Designing a minibinder against L-threonylcarbamoyladenylate synthase

This site on L-threonylcarbamoyladenylate synthase from Williamsoniiplasma mixes nonpolar side chains on strands with charged and polar groups close by. Covering a nonpolar surface is generally favorable, but taking water away from a polar group is costly unless it finds a new partner, and a binder here has to manage both. All structures and changes in binding described here are computed from modelled interfaces, not measured.

The target sequence is: MLTKEQIAKAVANLKDNKIIILPTDTIYGLSSIVNITNKIRINELKKADKNKELITLFSKYKQLKNVVKIDKEIKKFIKTHQNTTIILKTQNGTIALRRPKRKDLNKIINQVGLIYSTSVNTHGAAPLFSQFELKTFHKTVNLYFDREYNATPSRIFDWENKVWVR

The starting binder, 86 residues long, is: SLAEIERAVYERLSRILREGRLEEVDDVNRAIERFHREGASPEEIRAAYKGYVKALVLARLDGDISSETFERLKRKQLALFKRLLS

Computed backbone of the complex, before any changes:
């Protein structure tokens, strides 16, 4: 788990609209608060299309109130499916959502609101997982590290079409 | 089998999208139409549908296609499968 000091620094940097690297319940993620500028910035760091979809992490359903409707069946699905990203229809398109099962990460999200999370790599390359690779990914992106994680990325379920994508 | 149908559609369409050969999407659509004409069951058509959706969503998430291209292909996919499963 991240220390209290690491959590506080991560929160401060996210609130200052910075991109950072955080541990998740699967792999390390490039993370920022959710806005269109940060989506473009993260995708530029990855040398990906500026509009590439990013996963949005949330901790409490109230954070989604003005973003997407979460009904009882969607809540049940999220509760019963660990390590799963759900794709939901919004007024403006779709959103890819995941609720992490990690207390330290949830403390961060509780304080800053929704965050993007995507693998630490350039587009087309394998995700980085070692401390050295993560720390040296980009000179302006701070790493918050507790241990190595090299788990399988989340499964993905398309709710509208009822299809497991990954 | 149903799993084989789903995998075949997924793998073919995913390769097309990754390689930027969008004109070949119509070849996949025609192959699914022929499969239907040759007697595919509704379950077999639904397996093809699942492979199709998987390919489109992953290609969008990976940035292989733009959101505009995704929405255009999704509309064609929905029209196709609505017709075949009607």
């Amino acid at each position: 788990m991240l220390t209290k000091e690491q959590i506080a620094k991560a929160v401060a940097n996210l609130k200052d609209n910075k991109i950072i690297i955080l541990p998740t319940d699967t792999i390390y993620g490039l993370s920022s608060i959710v806005n269109i500028t940060n989506k473009i910035r993260i995708n530029e760091l990855k040398k990906a299309d500026k509009n590439k979809e990013l996963i949005t992490l949330f901790s409490k359903y109230k954070q989604l109130k003005n973003v997407v409707k979460i009904d009882k069946e969607i809540k049940k699905f999220i509760k019963t499916h660990q390590n799963t990203t759900i794709i939901l229809k919004t007024q403006n398109g779709t959103i890819a959502l995941r609720r992490p099962k990690r207390k330290d990460l949830n403390k961060i999200i509780n304080q800053v609101g929704l965050i993007y999370s995507t693998s630490v790599n350039t587009h087309g390359a394998a995700p980085l997982f070692s401390q050295f690779e993560l720390k040296t990914f980009h000179k302006t992106v701070n790493l918050y590290f507790d241990r190595e994680y090299n788990a399988t990325p989340s499964r993905i379920f398309d709710w509208e079409n009822k299809v497991w994508v990954r | 089998s149903l799993a084989e149908i789903e995998r075949a559609v997924y793998e073919r369409l995913s390769r097309i999208l990754r390689e930027g050969r969008l004109e070949e999407v119509d070849d996949v659509n025609r192959a699914i139409e022929r499969f239907h004409r040759e007697g595919a069951s509704p379950e077999e058509i639904r397996a093809a549908y699942k492979g199709y959706v998987k390919a489109l969503v992953l290609a969008r998430l990976d940035g292989d296609i733009s959101s505009e291209t995704f929405e255009r292909l999704k509309r064609k996919q929905l029209a196709l499968f609505k017709r075949l499963l009607s």

The binder's third helix lays Val53, Lys54, Val57 and Leu58 across a patch formed by target Ile87, Val163 and Val165. Its fourth helix contributes a salt bridge from Lys74 to target Glu160.

Following Leu61Lys, the complex with the target is predicted to be much less stable. Leu61, on the third helix, rests against target Glu53. Lysine might seem a natural partner for that acid, but this design cannot be placed reliably on the target, suggesting that leucine's nonpolar bulk matters more.

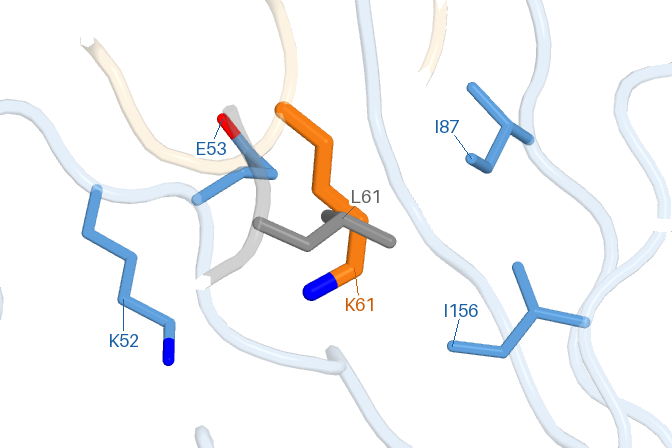
Leu61Lys is shown with the old side chain in gray, the new in orange, and target Lys52, Glu53, Ile87 and Ile156 in blue. Throughout, dashed lines are the polar contacts of just the one model drawn; the text follows the consensus of the predictions, so the two can differ.

The thing to know about Lys74Tyr + Arg75Glu is that it strengthens the predicted interaction. Position 74 trades its salt bridge for packing against target Thr94 and Asp158 and hydrogen bonds to Asp158 and Asn161. Arg75 had no steady partner, whereas Glu75 pairs with target Lys89. Binder Glu71 also gains hydrogen bonds to target Thr94. Neither edit can be credited alone, and both are carried forward.

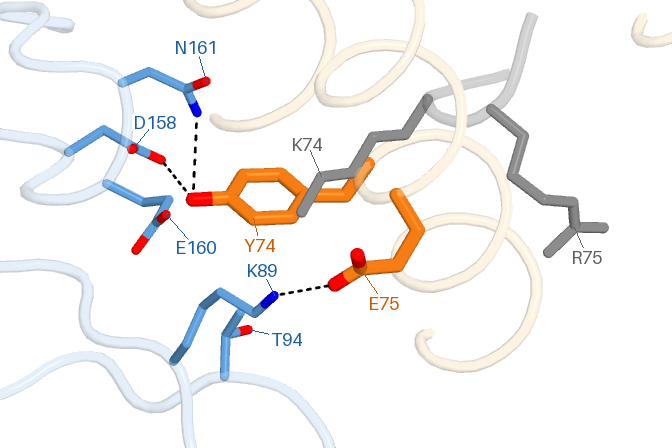
Lys74Tyr + Arg75Glu is shown with target Lys89, Thr94, Asp158, Glu160 and Asn161.

Following Val53Arg, the binder is expected to bind far more weakly. Binder Val53 nestles against target Asp158, Asn161 and Val163, and with arginine there is no dependable bound arrangement. A long, charged side chain probably cannot fit, even with an aspartate nearby.

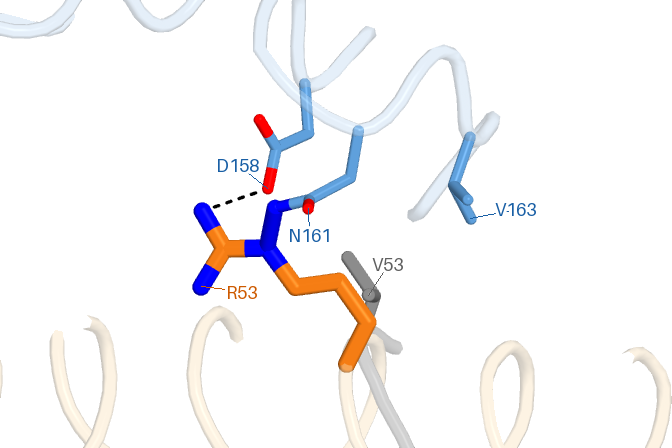
Val53Arg is shown with target Asp158, Asn161 and Val163.

With Val53Ile + Leu58Phe, the modelled complex is much less stable. Both edits enlarge side chains that already meet the target, at Val163 and Val165 respectively, and the binder's placement becomes uncertain. Crowding is plausible, though either edit could be responsible.

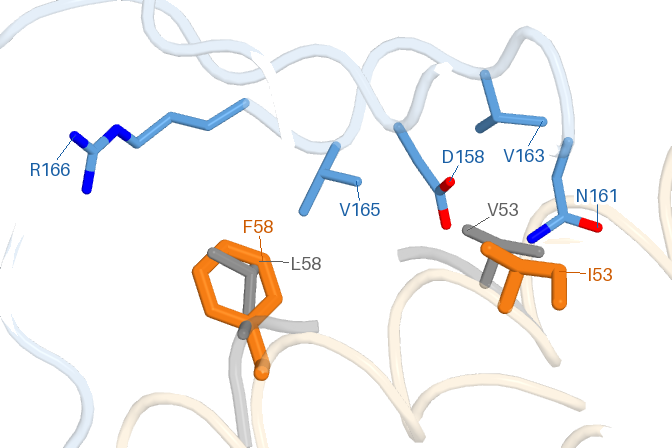
Val53Ile + Leu58Phe is shown with target Asp158, Asn161, Val163 and Val165.

Asp62Met weakens the predicted interaction. Asp62, on the third helix, makes a backbone hydrogen bond with target His123, while methionine only grazes that residue and target Lys52. The nonpolar chain seems to find too little surface to repay the lost bond.

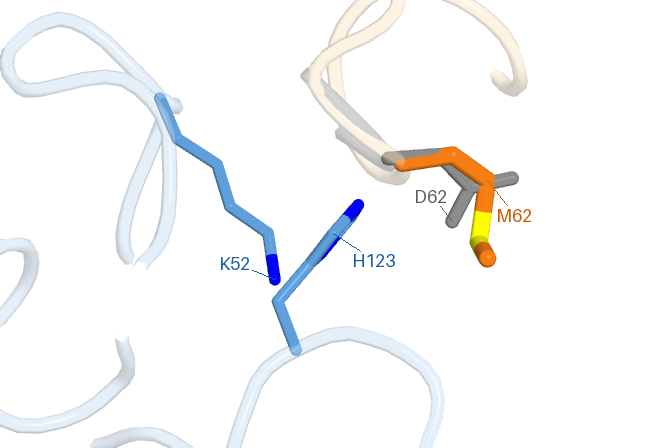
Asp62Met is shown with target Lys52 and His123.

Following Leu58Tyr, predicted binding is far weaker. Leucine lies against target Val165, and tyrosine leaves no trustworthy placement. Together with the earlier phenylalanine design, this suggests that an aromatic ring fits poorly here.

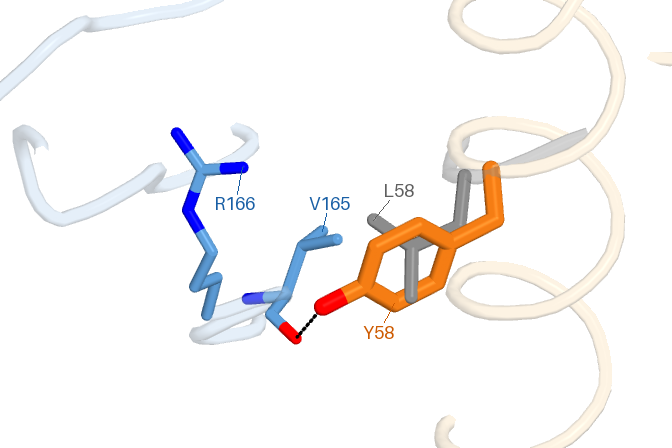
Leu58Tyr is shown with target Val165 and Arg166.

After Leu78Glu, the complex is computed to be less stable. Leu78, on the fourth helix, only brushes target Lys89 and Asn161. Glutamate forms a salt bridge with Lys89, but binder Glu75 loses its own, so the two acids appear to compete for one partner.

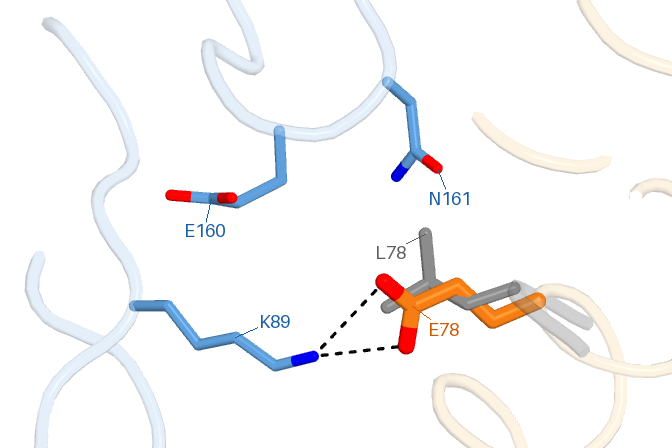
Leu78Glu is shown with target Lys89, Glu160 and Asn161.

The thing to know about Arg60Trp is that it greatly strengthens the predicted interaction. Arg60, on the third helix, forms a salt bridge with target Glu53 and a hydrogen bond to Thr94. Tryptophan gives up both and spreads across target Glu53, Ile87, Thr94 and Ile95. Covering the isoleucines with a broad ring probably outweighs polar bonds that compete with water. This becomes the best design so far.

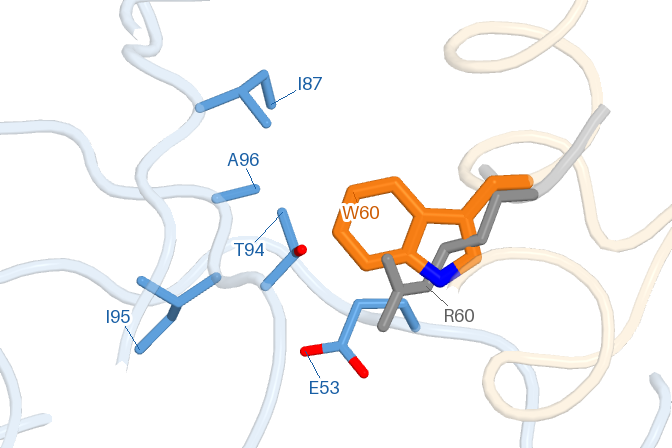
Arg60Trp is shown with target Glu53, Ile87, Thr94 and Ile95.

Following Ser67Leu, the binder is predicted to bind much more weakly. This fourth-helix position skims target Asn51 and Glu53 as serine, and Thr94 as leucine. Binder Glu71 stops packing against Thr94, while binder Tyr49 gains a hydrogen bond to the backbone of target Asn161 and Tyr74 meets target Glu160. These small shifts do not explain so large a loss.

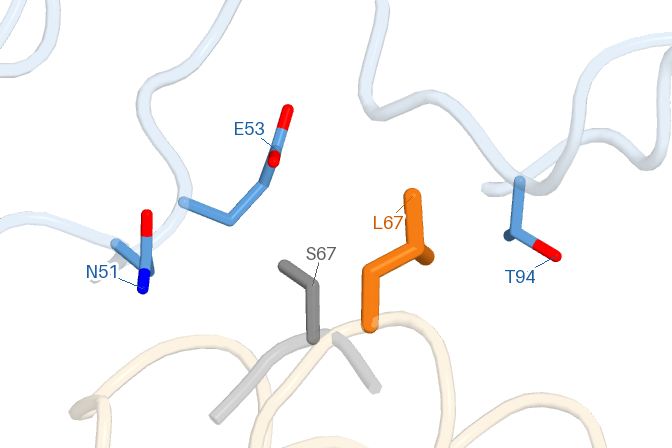
Ser67Leu is shown with target Asn51, Glu53 and Thr94.

With Val53Met + Glu71Tyr, the modelled complex is far less stable. Methionine keeps contact with target Asn161 but loses Asp158 and Val163. Tyrosine, on the fourth helix, lies against target Asn92 and Gly93 without glutamate's hydrogen bonds to Thr94. Either loss could matter, and new packing of binder Tyr74 against target Thr94 and Glu160 apparently does not compensate.

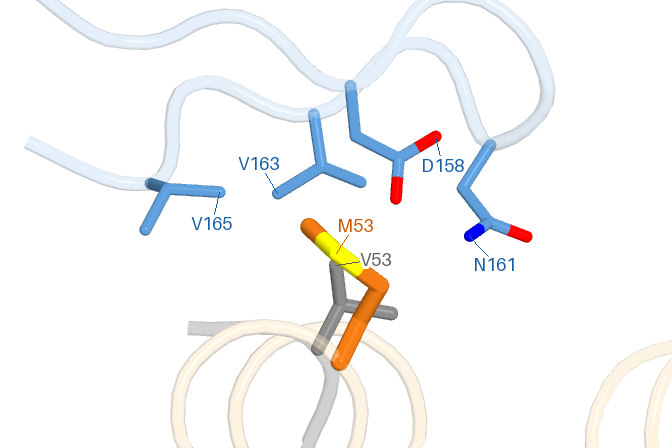
Val53Met is shown with target Asp158, Asn161, Val163 and Val165.

Leu78Lys leaves the predicted interaction about the same. In the best design so far, Leu78 leans on target Glu160, whereas lysine hardly reaches Glu160 or Asn161. Binder Tyr49 gains a hydrogen bond to the target backbone, and binder Glu71 exchanges packing against target Thr94 for a salt bridge with Lys89. The changes may cancel, and leucine stays.

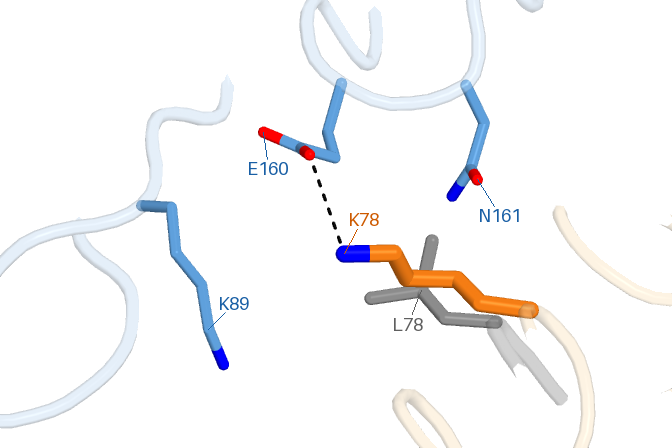
Leu78Lys is shown with target Lys89, Glu160 and Asn161.

Following Tyr49Lys, the binder is predicted to bind more strongly. Both residues reach from the third helix to touch and hydrogen-bond with target Asn161, but lysine bonds to its backbone. A flexible chain ending in an amine may suit that carbonyl oxygen well. The edit is carried forward.

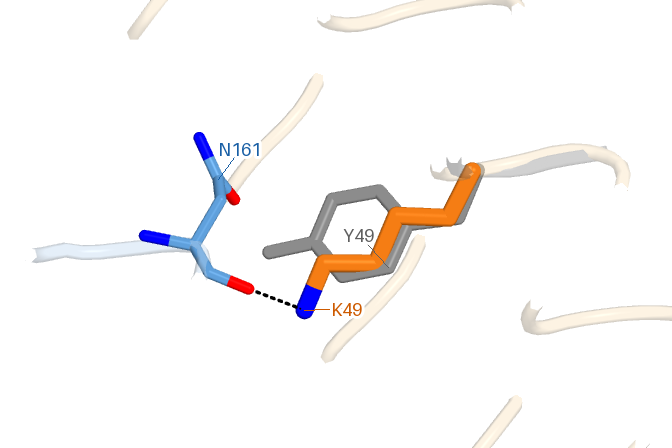
Tyr49Lys is shown with target Asn161.

After Lys50Arg, the modelled complex is about equally stable. Binder Lys50 sits at the fringe of target Val163 and Trp164. Arginine settles against Val163, but the added contact seems worth little, and lysine is retained.

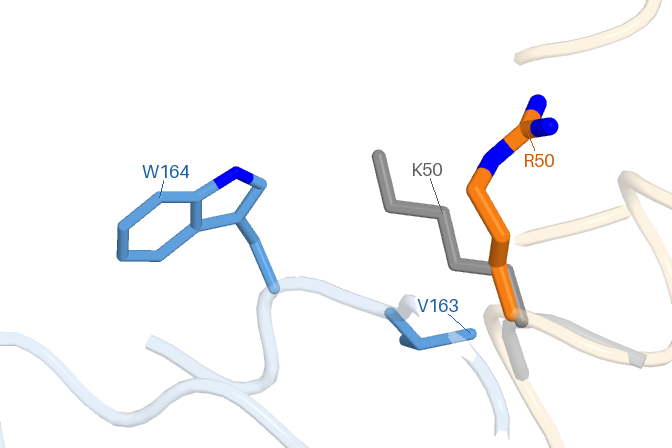
Lys50Arg is shown with target Val163 and Trp164.

Lys49Arg leaves the predicted interaction essentially unchanged. Arginine loses the hydrogen bond to the backbone of target Asn161 and makes only glancing contact. That bond alone is therefore unlikely to explain lysine's advantage over tyrosine, and the shared positive charge may matter more. Lys49 stays.

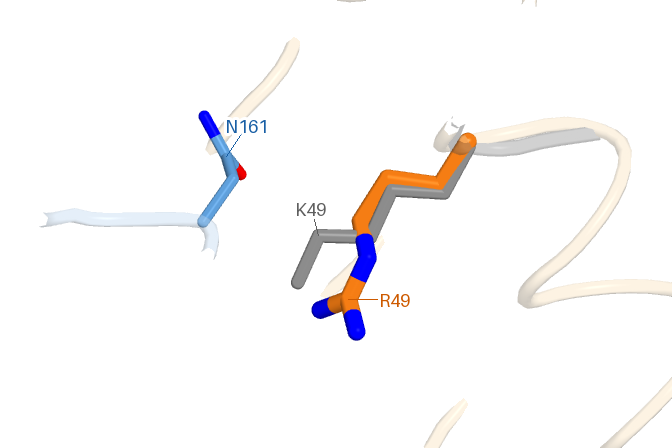
Lys49Arg is shown with target Asn161.

Following Lys50Ile + Leu61Ala, predicted binding is weaker. Isoleucine makes fuller contact with target Val163. Alanine keeps the backbone hydrogen bond from position 61 to target Lys52 but loses the packing against Glu53, and binder Lys49 loses its bond to target Asn161. Shortening Leu61 is a plausible cause, though it is not isolated here.

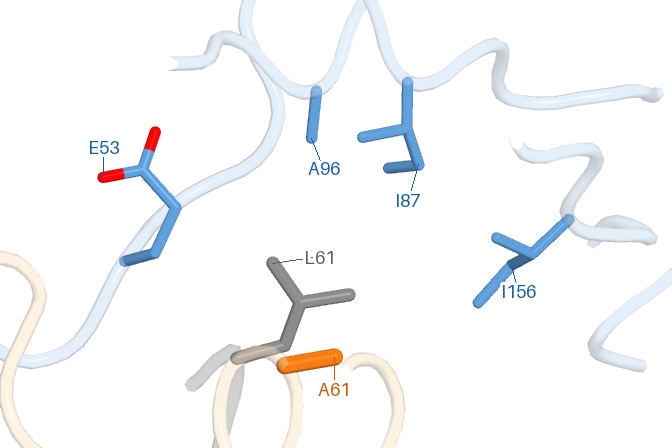
Leu61Ala is shown with target Glu53, Ile87, Ala96 and Ile156.

With Glu71Asp, the complex is predicted to be about as stable as before. The shorter acid still touches target Gly93 and hydrogen-bonds to Thr94, but loses the packing and backbone bond there. A new hydrogen bond from binder Ser67 to target Glu53 may offset this. Glu71 is retained.

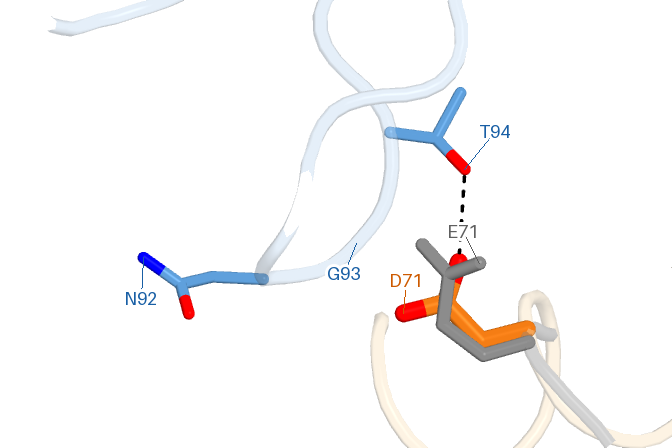
Glu71Asp is shown with target Asn92, Gly93 and Thr94.

The best design overall carries Tyr49Lys + Arg60Trp + Lys74Tyr + Arg75Glu. Its interface is modelled with confidence, and it is predicted to bind far more strongly than the starting design.

Its sequence is: SLAEIERAVYERLSRILREGRLEEVDDVNRAIERFHREGASPEEIRAAKKGYVKALVLAWLDGDISSETFERLYEKQLALFKRLLS

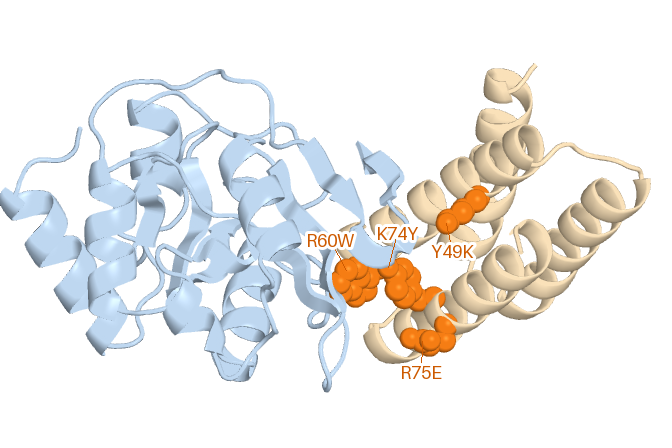
The final complex is shown with the target in pale blue, the binder in pale orange, and the changed side chains as orange spheres.

The predictions favor a closely fitted, largely nonpolar face on the binder's third helix. Trp60 covers target Ile87 and Ile95, while Val53, Lys54, Val57 and Leu58 span the patch around target Val163 and Val165. Leucine is preferred at binder position 61, and a flexible, positive side chain at 49.

On the fourth helix, they favor matched polar partners: an acid at 71 for target Thr94, and Tyr74 together with Glu75 for target Asp158, Asn161 and Lys89. They argue against enlarging binder Val53 or introducing a ring at 58, lysine at 61, methionine at 62, leucine at 67 or a competing acid at 78.